The target was the competence protein ComFB from Piscirickettsiaceae.

Target sequence: MAMDTVHNYYERLIFNEIKEKYGDNIDENQAADMACIALNRIAPRYIRYDIDMSFYMSTDEHWEIQKRVTKAVKKAYKKVKD

Starting antibody Fv, numbered sequentially along each chain: VH: QVQLQESGPGLVKPSETLSLTCTVSGGSISLFIDSLGWIRQPPGKGLEWIGSIHFAGFTLYNPSLKSRVTISVDTSKNQFSLKMNSMTAADTAVYYCARELLTGKKKKKKERGGLDTYWGQGTLVTVSS VL: QSALTQPPSVSGAPGQRVAISCTGSSAEIALSNYLHWYQQLPRTAPKLLIYGVSKRASGVPDRFSGSQSGTSASLVITGLQPEDEADYFCQSIDAKTYALVFGTGTKVTVL

Predicted starting complex, target first:
């Protein structure tokens, strides 16, 4: 259904950051907790198709999104290890 | 320093499948700050894009090749791969792997998003009986 | 499949200015952030010169510049040097298909 395509652009970025940078140091429950914490730290961007957003971004905009994701996930990690 | 190196057979028979691997050294692949692609160049001719994994982690293919091309990535091995089915003589070319990387670089007192690119040296693939 | 049109060759004496055009449909050139220029020396891989229309890649001299007007982009080399003799390709992304499109290539000859 068309409604199933609606998602927050940041979801895939945050899930990948958690897996790639912290996956060896956390279990699945901690990863899910980190995802929630990180997603709640970034204003959501609801879209249907990542491709339509990604190709209209400059390199500066891509860089700023990466910085937001990196920061949010790092803070989420500290919180699940407290 | 970051380097890309293609590996795979230099000779492929008609109708067979080409498999190439690109190994990245001097830096880690990240699925959302890397764009990873395959480009080919027939001898003496221009560049043709085959396909890429884009920064956000989705894969795109040249529409004229899409039915017979697969690109995949293995971040644990720091590698990405090209598989192309049903090779013909028209597919004879130098095959390049390429990486675009988003970087933070200072330009005139600001930290700005920059773009670094890296290409392998290319590997000639000949399709011949 | 779309294509970006470039002149097959341009030439100039050392110290002169040369310009290379890159022309496409409105869809082929609409995504200016992805409009790039590459230099390819003989028997080597392409090297990025310009990204996002006009931004120079790391280590590229300021005698290389890029611009865009309408459906045409331009690479300009001032103060032409013997080492600038190479093939030059523009690249963009088609806004309708999101396919990467390369230009037809331009051979620069230094006389």
């Amino acid at each position: 259904m068309a409604m199933d395509t609606v998602h927050n652009y940041y979801e895939r970025l945050i899930f990948n950051e958690i897996k790639e940078k912290y996956g060896d140091n956390i279990d699945e429950n901690q990863a899910a907790d980190m995802a929630c914490i990180a997603l709640n730290r970034i204003a959501p961007r609801y879209i249907r198709y990542d491709i339509d957003m990604s190709f209209y971004m400059s390199t500066d905009e891509h860089w700023e999104i990466q910085k937001r994701v990196t920061k949010a996930v790092k803070k989420a990690y500290k919180k699940v290890k407290d | 320093q970051v380097q890309l190196q293609e590996s795979g057979p230099g000779l492929v028979k008609p109708s067979e499948t080409l498999s190439l691997t690109c190994t990245v050294s001097g830096g880690s692949i990240s699925l959302f700050i890397d764009s990873l692609g395959w480009i080919r160049q027939p001898p003496g001719k221009g560049l043709e894009w085959i396909g890429s994994i884009h920064f956000a982690g989705f894969t795109l293919y040249n529409p004229s090749l899409k039915s017979r091309v697969t690109i995949s990535v293995d971040t644990s091995k720091n590698q990405f791969s090209l598989k192309m089915n049903s090779m013909t003589a028209a597919d004879t070319a130098v095959y390049y792997c390429a990486r675009e990387l988003l970087t933070g670089k200072k330009k005139k007192k600001k930290e700005r998003g920059g773009l670094d690119t890296y290409w392998g040296q290319g590997t000639l693939v000949t399709v011949s009986s | 499949q779309s294509a970006l049109t470039q002149p097959p060759s341009v030439s100039g004496a050392p110290g002169q200015r040369v310009a290379i055009s890159c022309t496409g449909s409105s869809a082929e050139i609409a995504l200016s952030n992805y409009l790039h220029w590459y230099q390819q020396l003989p028997r080597t891989a392409p090297k990025l010169l310009i990204y996002g229309v006009s931004k120079r890649a790391s280590g590229v001299p300021d005698r290389f510049s890029g611009s865009q007007s309408g459906t045409s982009a331009s690479l300009v080399i001032t103060g032409l040097q013997p080492e600038d003799e190479a093939d030059y390709f523009c690249q963009s992304i088609d806004a309708k298909t999101y396919a990467l499109v390369f230009g037809t290539g331009t051979k620069v000859t230094v006389l």

Nothing was tested at the bench, and every structure and effect on binding is a model's prediction.

The first mutant carried heavy-chain His54Ile in CDR-H2, and its predicted annotation was affinity-reducing. Neither it nor the starting design docked convincingly, so contacts could not explain the loss. The starting design remained the current lead.

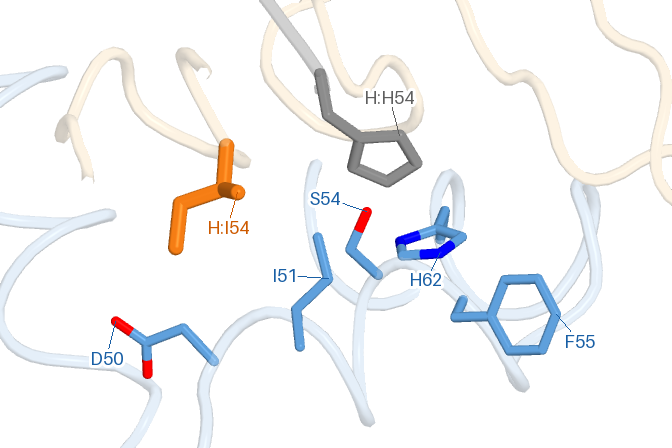
Heavy-chain His54Ile near target Ile51, Ser54 and Phe55, with the old side chain gray, the new one orange and target residues blue. These views use one predicted model apiece and draw its polar contacts as dashes; some don't hold up in repeat predictions, and the text doesn't count them.

Heavy-chain Gly104Glu in CDR-H3, together with light-chain Tyr98Arg in CDR-L3, improved predicted binding. A credible pose emerged, in which Glu104 lay against target Trp63, while Arg98 rested on target Tyr49 and Ile51 and formed a salt bridge with Asp52. Arginine suits such a patch, offering a long aliphatic stem to the hydrophobic residues and a charged tip to the acid. Credit could not yet be divided, and both substitutions entered the current lead.

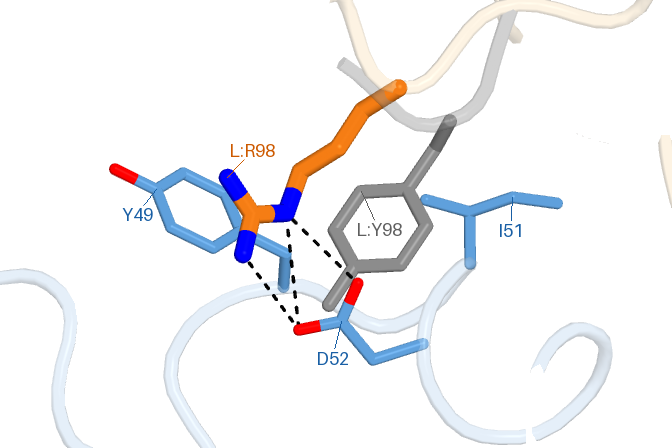
Light-chain Tyr98Arg beside target Tyr49, Ile51 and Asp52, with the old binder overlaid on the new pose.

Carrying heavy-chain Leu102Tyr and light-chain Tyr34Arg, the binder was severely impaired in predicted binding relative to the current lead. Leu102 in CDR-H3 had nestled against target Thr59, His62 and Trp63, and Tyr34 in CDR-L1 against target Ser54. The mutant had no dependable pose. Added bulk or a poorly accommodated charge could have been responsible, and both were dropped.

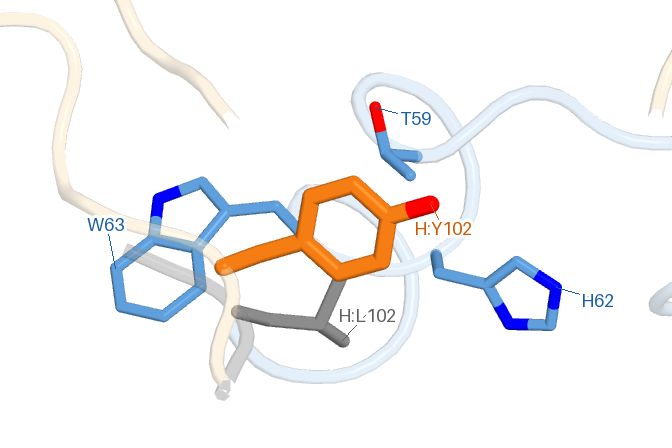
Heavy-chain Leu102Tyr overlaid on the earlier pose, with target Thr59, His62 and Trp63.

Modelled engagement of the target by the heavy-chain His54Tyr, Phe58Gln and Glu104Phe mutant persisted about unchanged, though the pose differed. Tyr54 kept histidine's contact with target Ile51 but lost its hydrogen bond to Ser54. Phe58 in CDR-H2 had leaned on target Arg12, Asp50 and Ile51, whereas Gln58 touched Tyr49 and Asp50 and hydrogen-bonded to the backbone of Arg48 and Asp50. Position 104 traded target Trp63 for Ser54. The new contacts apparently only offset the old, and the current lead stayed.

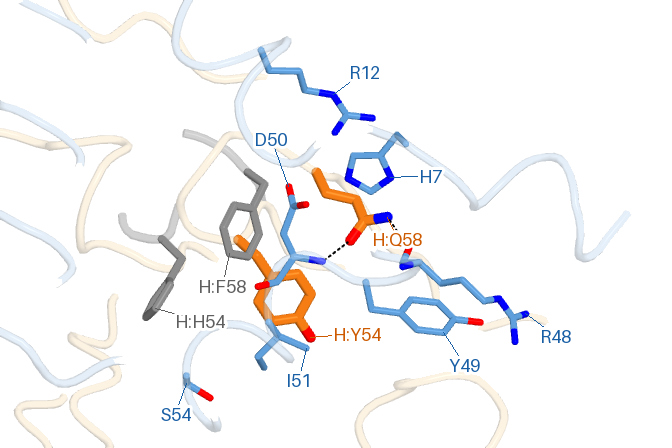
Heavy-chain Phe58Gln and His54Tyr near target Arg48, Tyr49, Asp50, Ile51 and Ser54.

For light-chain Ala95Arg in CDR-L3, the predicted annotation was affinity-reducing. Alanine had sat against target Phe55, and with arginine the complex could not be placed reliably. A small nonpolar group probably fitted this aromatic surface better than a long charged one. Alanine stayed.

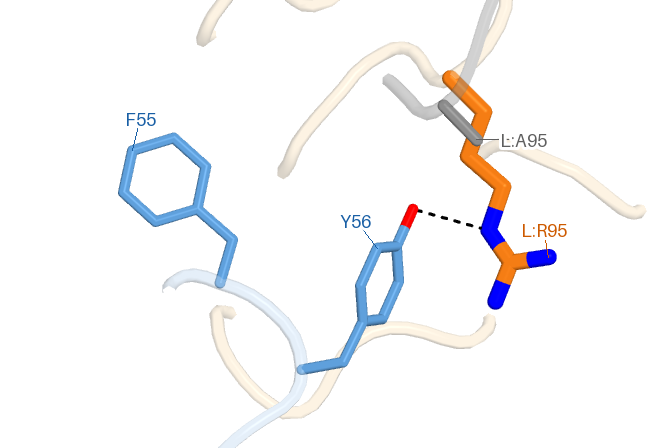
Light-chain Ala95Arg beside target Phe55 and Tyr56.

Combining heavy-chain Leu102Ile and Glu104Asp with light-chain Leu31Arg improved computed binding. Ile102 kept target His62 and Trp63 but let go of Thr59, and Asp104 still met Trp63. In CDR-L1, Arg31 grazed target Phe55 and Tyr56, where leucine had grazed only Phe55. Elsewhere, heavy-chain Ala56 reached target Tyr9, and the backbone of heavy-chain Arg112 hydrogen-bonded to target Asp60, although its positive charge came near target Lys67. The gain may have come from this resettling, with no single substitution isolated. All three joined the current lead.

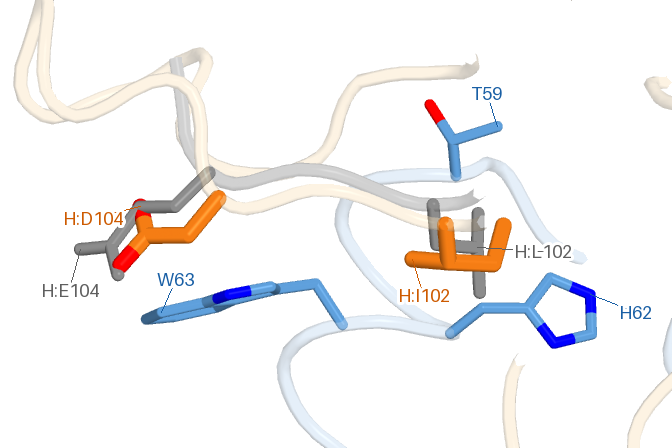
Heavy-chain Leu102Ile and Glu104Asp with target Thr59, His62 and Trp63.

With light-chain Arg98Phe, the binder was predicted to be greatly impaired in binding. Arginine had covered target Tyr49 and Ile51 while pairing with Asp52, and the mutant had no trustworthy pose. Phenylalanine could offer hydrophobic surface but no salt bridge, suggesting that the charge mattered. Arg98 was retained.

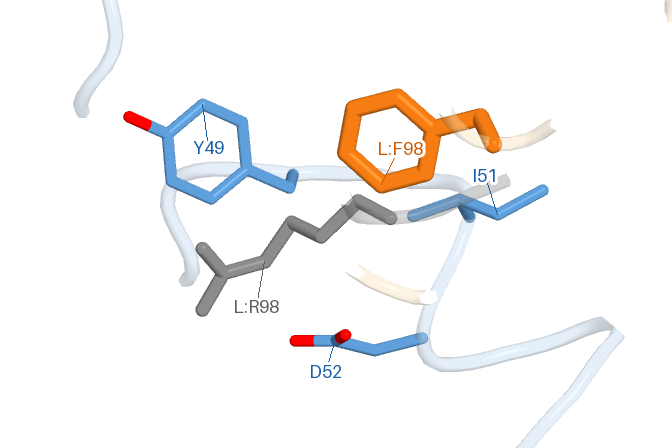
Light-chain Arg98Phe with target Tyr49, Ile51 and Asp52.

Predicted engagement by the light-chain Ala95Arg mutant, now built on the newer lead, waned sharply. Arginine touched target Tyr56 in place of alanine's Phe55. Heavy-chain His54 lost target Ile51 and Ser54, including its hydrogen bond, while heavy-chain Ser30, Phe58 and Leu60 picked up target Glu20, Ser54 and Phe55, respectively. The larger side chain seemed to displace the binder, and it was again rejected.

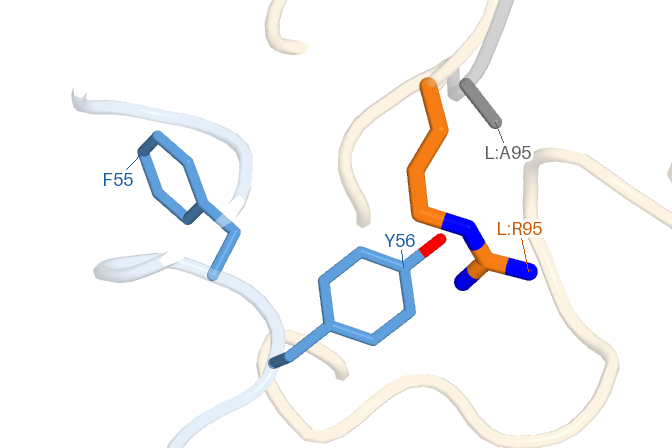
Light-chain Ala95Arg in the newer background, with target Phe55 and Tyr56.

The computed annotation for heavy-chain Ile102Leu and Arg112Thr with light-chain Ile93Tyr was strongly affinity-reducing. No reliable pose remained. Ile102 had contacted target His62 and Trp63, Arg112 had bonded through its backbone to target Asp60, and Ile93 in CDR-L3 had spanned target Ile51, Ser54 and Phe55. Leucine had served at 102 before, so suspicion fell more on the other two, such as crowding by Tyr93. Removing the like charge near target Lys67 did not rescue the set, and none was kept.

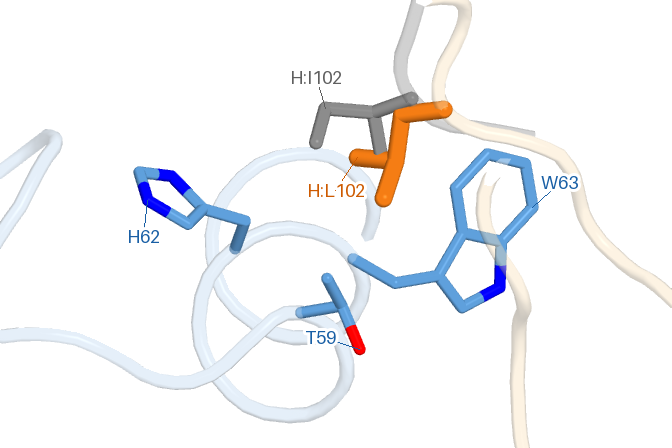
Heavy-chain Ile102Leu with target Thr59, His62 and Trp63.

Heavy-chain Gly57Ala and Leu60His in CDR-H2, with light-chain Arg31Asn, greatly weakened modelled binding. Ala57 lost glycine's faint contact with target Arg12, His60 kept leucine's contact with Ile51, and Asn31 brushed only Phe55. Light-chain Asn33 gained target Ser58, but heavy-chain His54 lost its hydrogen bond to target Ser54 and heavy-chain Ala56 left target Tyr9. This suggested a disturbed CDR-H2, perhaps because the loop needed glycine's flexibility. The current lead stood.

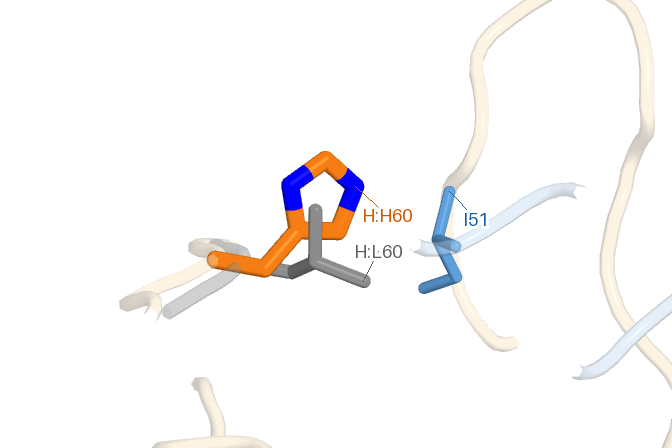
Heavy-chain Leu60His beside target Ile51.

Carrying heavy-chain Gly57Ser and Leu60Asp, the binder was heavily impaired in expected binding. Gly57 had skimmed target Arg12 and Leu60 had rested on Ile51, but the mutant found no convincing pose. A carboxylate is a poor partner for isoleucine, especially near target Asp50 and Asp52. Because Gly57 and Leu60 again changed together, their roles could not be separated, and both original residues stayed.

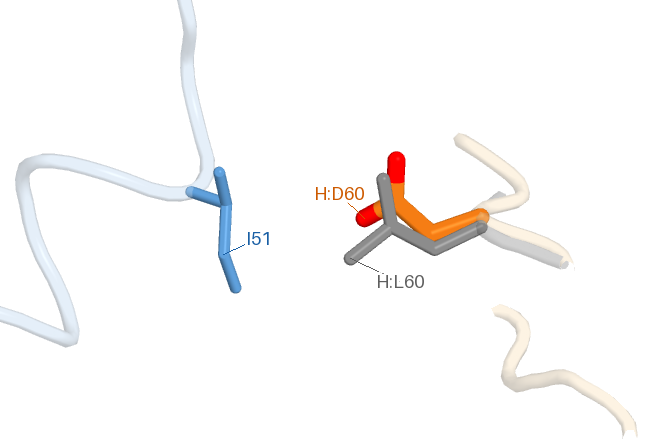
Heavy-chain Leu60Asp overlaid on the earlier pose, beside target Ile51.

Computed engagement by the mutant with heavy-chain Leu31Ser and light-chain Ser32His waned. In CDR-H1, Ser31 lightly touched target Asn16 and Glu20, where leucine had made no lasting contact. In CDR-L1, however, His32 lost serine's contact with target Phe55. Light-chain Asn33 also left target Tyr56, and heavy-chain His54 no longer pressed against target Ser54. These losses plausibly outweighed the faint gain, and the pair was discarded.

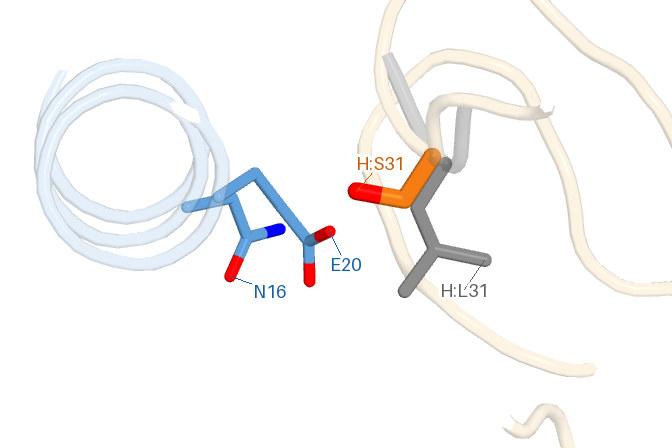
Heavy-chain Leu31Ser with target Asn16 and Glu20.

For light-chain Arg98Tyr, which restored the starting residue, the predicted annotation was strongly affinity-reducing. Arginine's hold on target Tyr49, Ile51 and Asp52 gave way to an uncertain pose. Like phenylalanine, tyrosine could not form the salt bridge, and its hydroxyl was apparently no substitute. Arg98 remained, and now looked to have been important to the earlier gain with Gly104Glu.

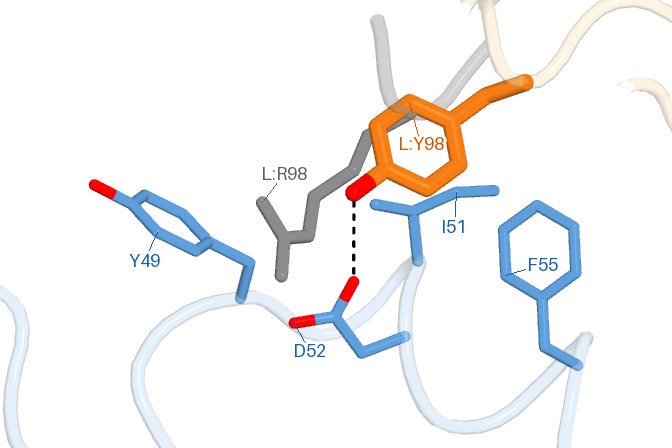
Light-chain Arg98Tyr with target Tyr49, Ile51, Asp52 and Phe55.

Heavy-chain Phe32Asn in CDR-H1 greatly improved predicted binding. Phenylalanine had lain against target Leu13, Ile65, Gln66 and Val69. Asparagine gave up Ile65 and Val69 but kept the others, and hydrogen-bonded to Asn16, Gln66 and the Leu13 backbone. Beside it, heavy-chain Ser30 and the Leu31 backbone bonded to target Glu20, and Leu31 met target Asn16. A salt bridge from light-chain Lys55 to target Asp60 was lost. The small amide probably satisfied polar groups that the ring had only covered, and let the loop settle onto the helix. This mutant became the current lead.

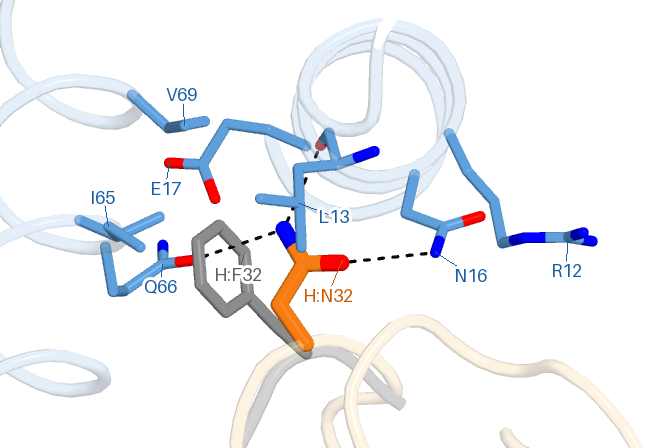
Heavy-chain Phe32Asn with target Leu13, Asn16, Ile65, Gln66 and Val69.

With heavy-chain Asn32Met and Thr103Tyr plus light-chain Ser32Trp, the binder was badly impaired in modelled binding. Its pose became unreliable. Methionine could not reproduce asparagine's hydrogen bonds, while large rings replaced Thr103, which had skimmed target Trp63, and Ser32, which had adjoined target Phe55. Any of these could have contributed, and none was adopted.

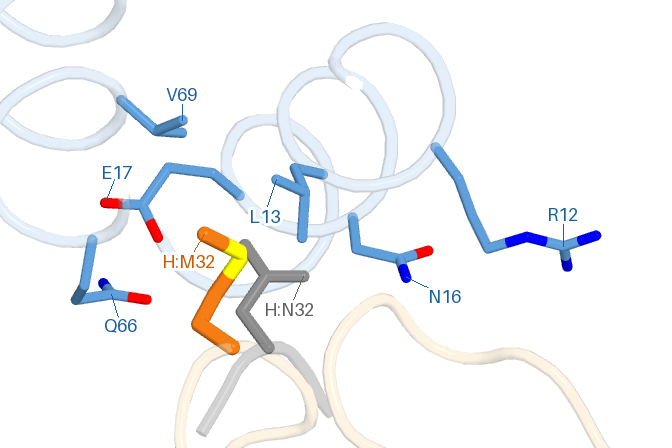
Heavy-chain Asn32Met with target Leu13, Asn16 and Gln66.

Predicted engagement by the heavy-chain Ser30Lys, Asn32Gln and Phe55Trp mutant waned steeply. Ser30 had bonded to target Glu20, Asn32 to target Leu13, Asn16 and Gln66, and Phe55 in CDR-H2 had touched target His62. No credible pose survived, although lysine might have paired with Glu20 and glutamine kept an amide. Each replacement was larger, so crowding was a plausible cause. The current lead was kept.

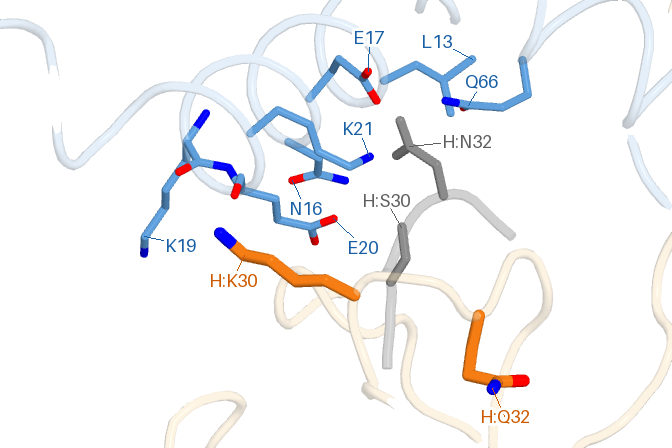
Heavy-chain Asn32Gln and Ser30Lys overlaid on the earlier pose, with target Leu13, Asn16, Glu20 and Gln66.

The best design was therefore the Phe32Asn mutant, which also carried heavy-chain Leu102Ile and Gly104Asp and light-chain Leu31Arg and Tyr98Arg relative to the start. It was predicted to bind far better than the starting design, with a confidently modelled interface.

Final sequence: VH: QVQLQESGPGLVKPSETLSLTCTVSGGSISLNIDSLGWIRQPPGKGLEWIGSIHFAGFTLYNPSLKSRVTISVDTSKNQFSLKMNSMTAADTAVYYCARELITDKKKKKKERGGLDTYWGQGTLVTVSS VL: QSALTQPPSVSGAPGQRVAISCTGSSAEIARSNYLHWYQQLPRTAPKLLIYGVSKRASGVPDRFSGSQSGTSASLVITGLQPEDEADYFCQSIDAKTRALVFGTGTKVTVL

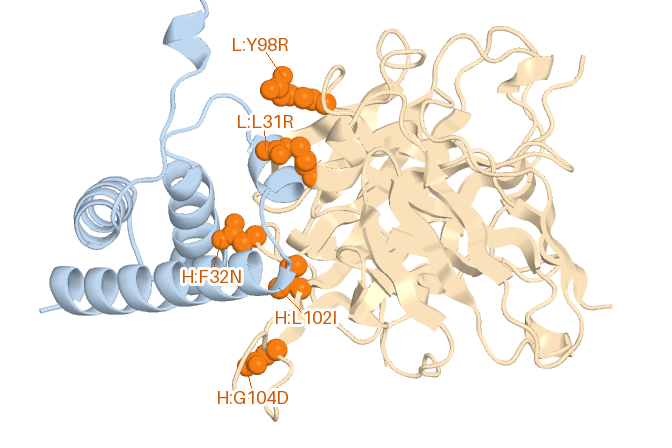
The final complex, with the target pale blue, the binder pale orange and side chains differing from the start as orange spheres.

The predictions favored two polar anchors, both supported by single substitutions. One was arginine at light-chain 98, pairing with target Asp52 beside Tyr49 and Ile51. The other was a short amide at heavy-chain 32, bonding to target Leu13, Asn16 and Gln66, with heavy-chain Ser30 nearby on target Glu20.

Around them, target Ile51, Ser54 and Phe55 were covered by heavy-chain His54, Phe58 and Leu60 and by light-chain Ile93, with small side chains at light-chain 32 and 95 facing Phe55. Target Thr59, Asp60, His62 and Trp63 took a branched aliphatic residue at heavy-chain 102, Asp104 against the tryptophan, and backbone hydrogen bonds from heavy-chain Arg112 and Gly113.

The predictions most clearly disfavored aromatics at light-chain 98, arginine at light-chain 95 and phenylalanine at heavy-chain 32. More tentatively, since these changes came in combinations, they argued against replacing heavy-chain Gly57, making heavy-chain 60 polar, or adding bulk at heavy-chain 30, 32 and 102 or light-chain 32 and 93.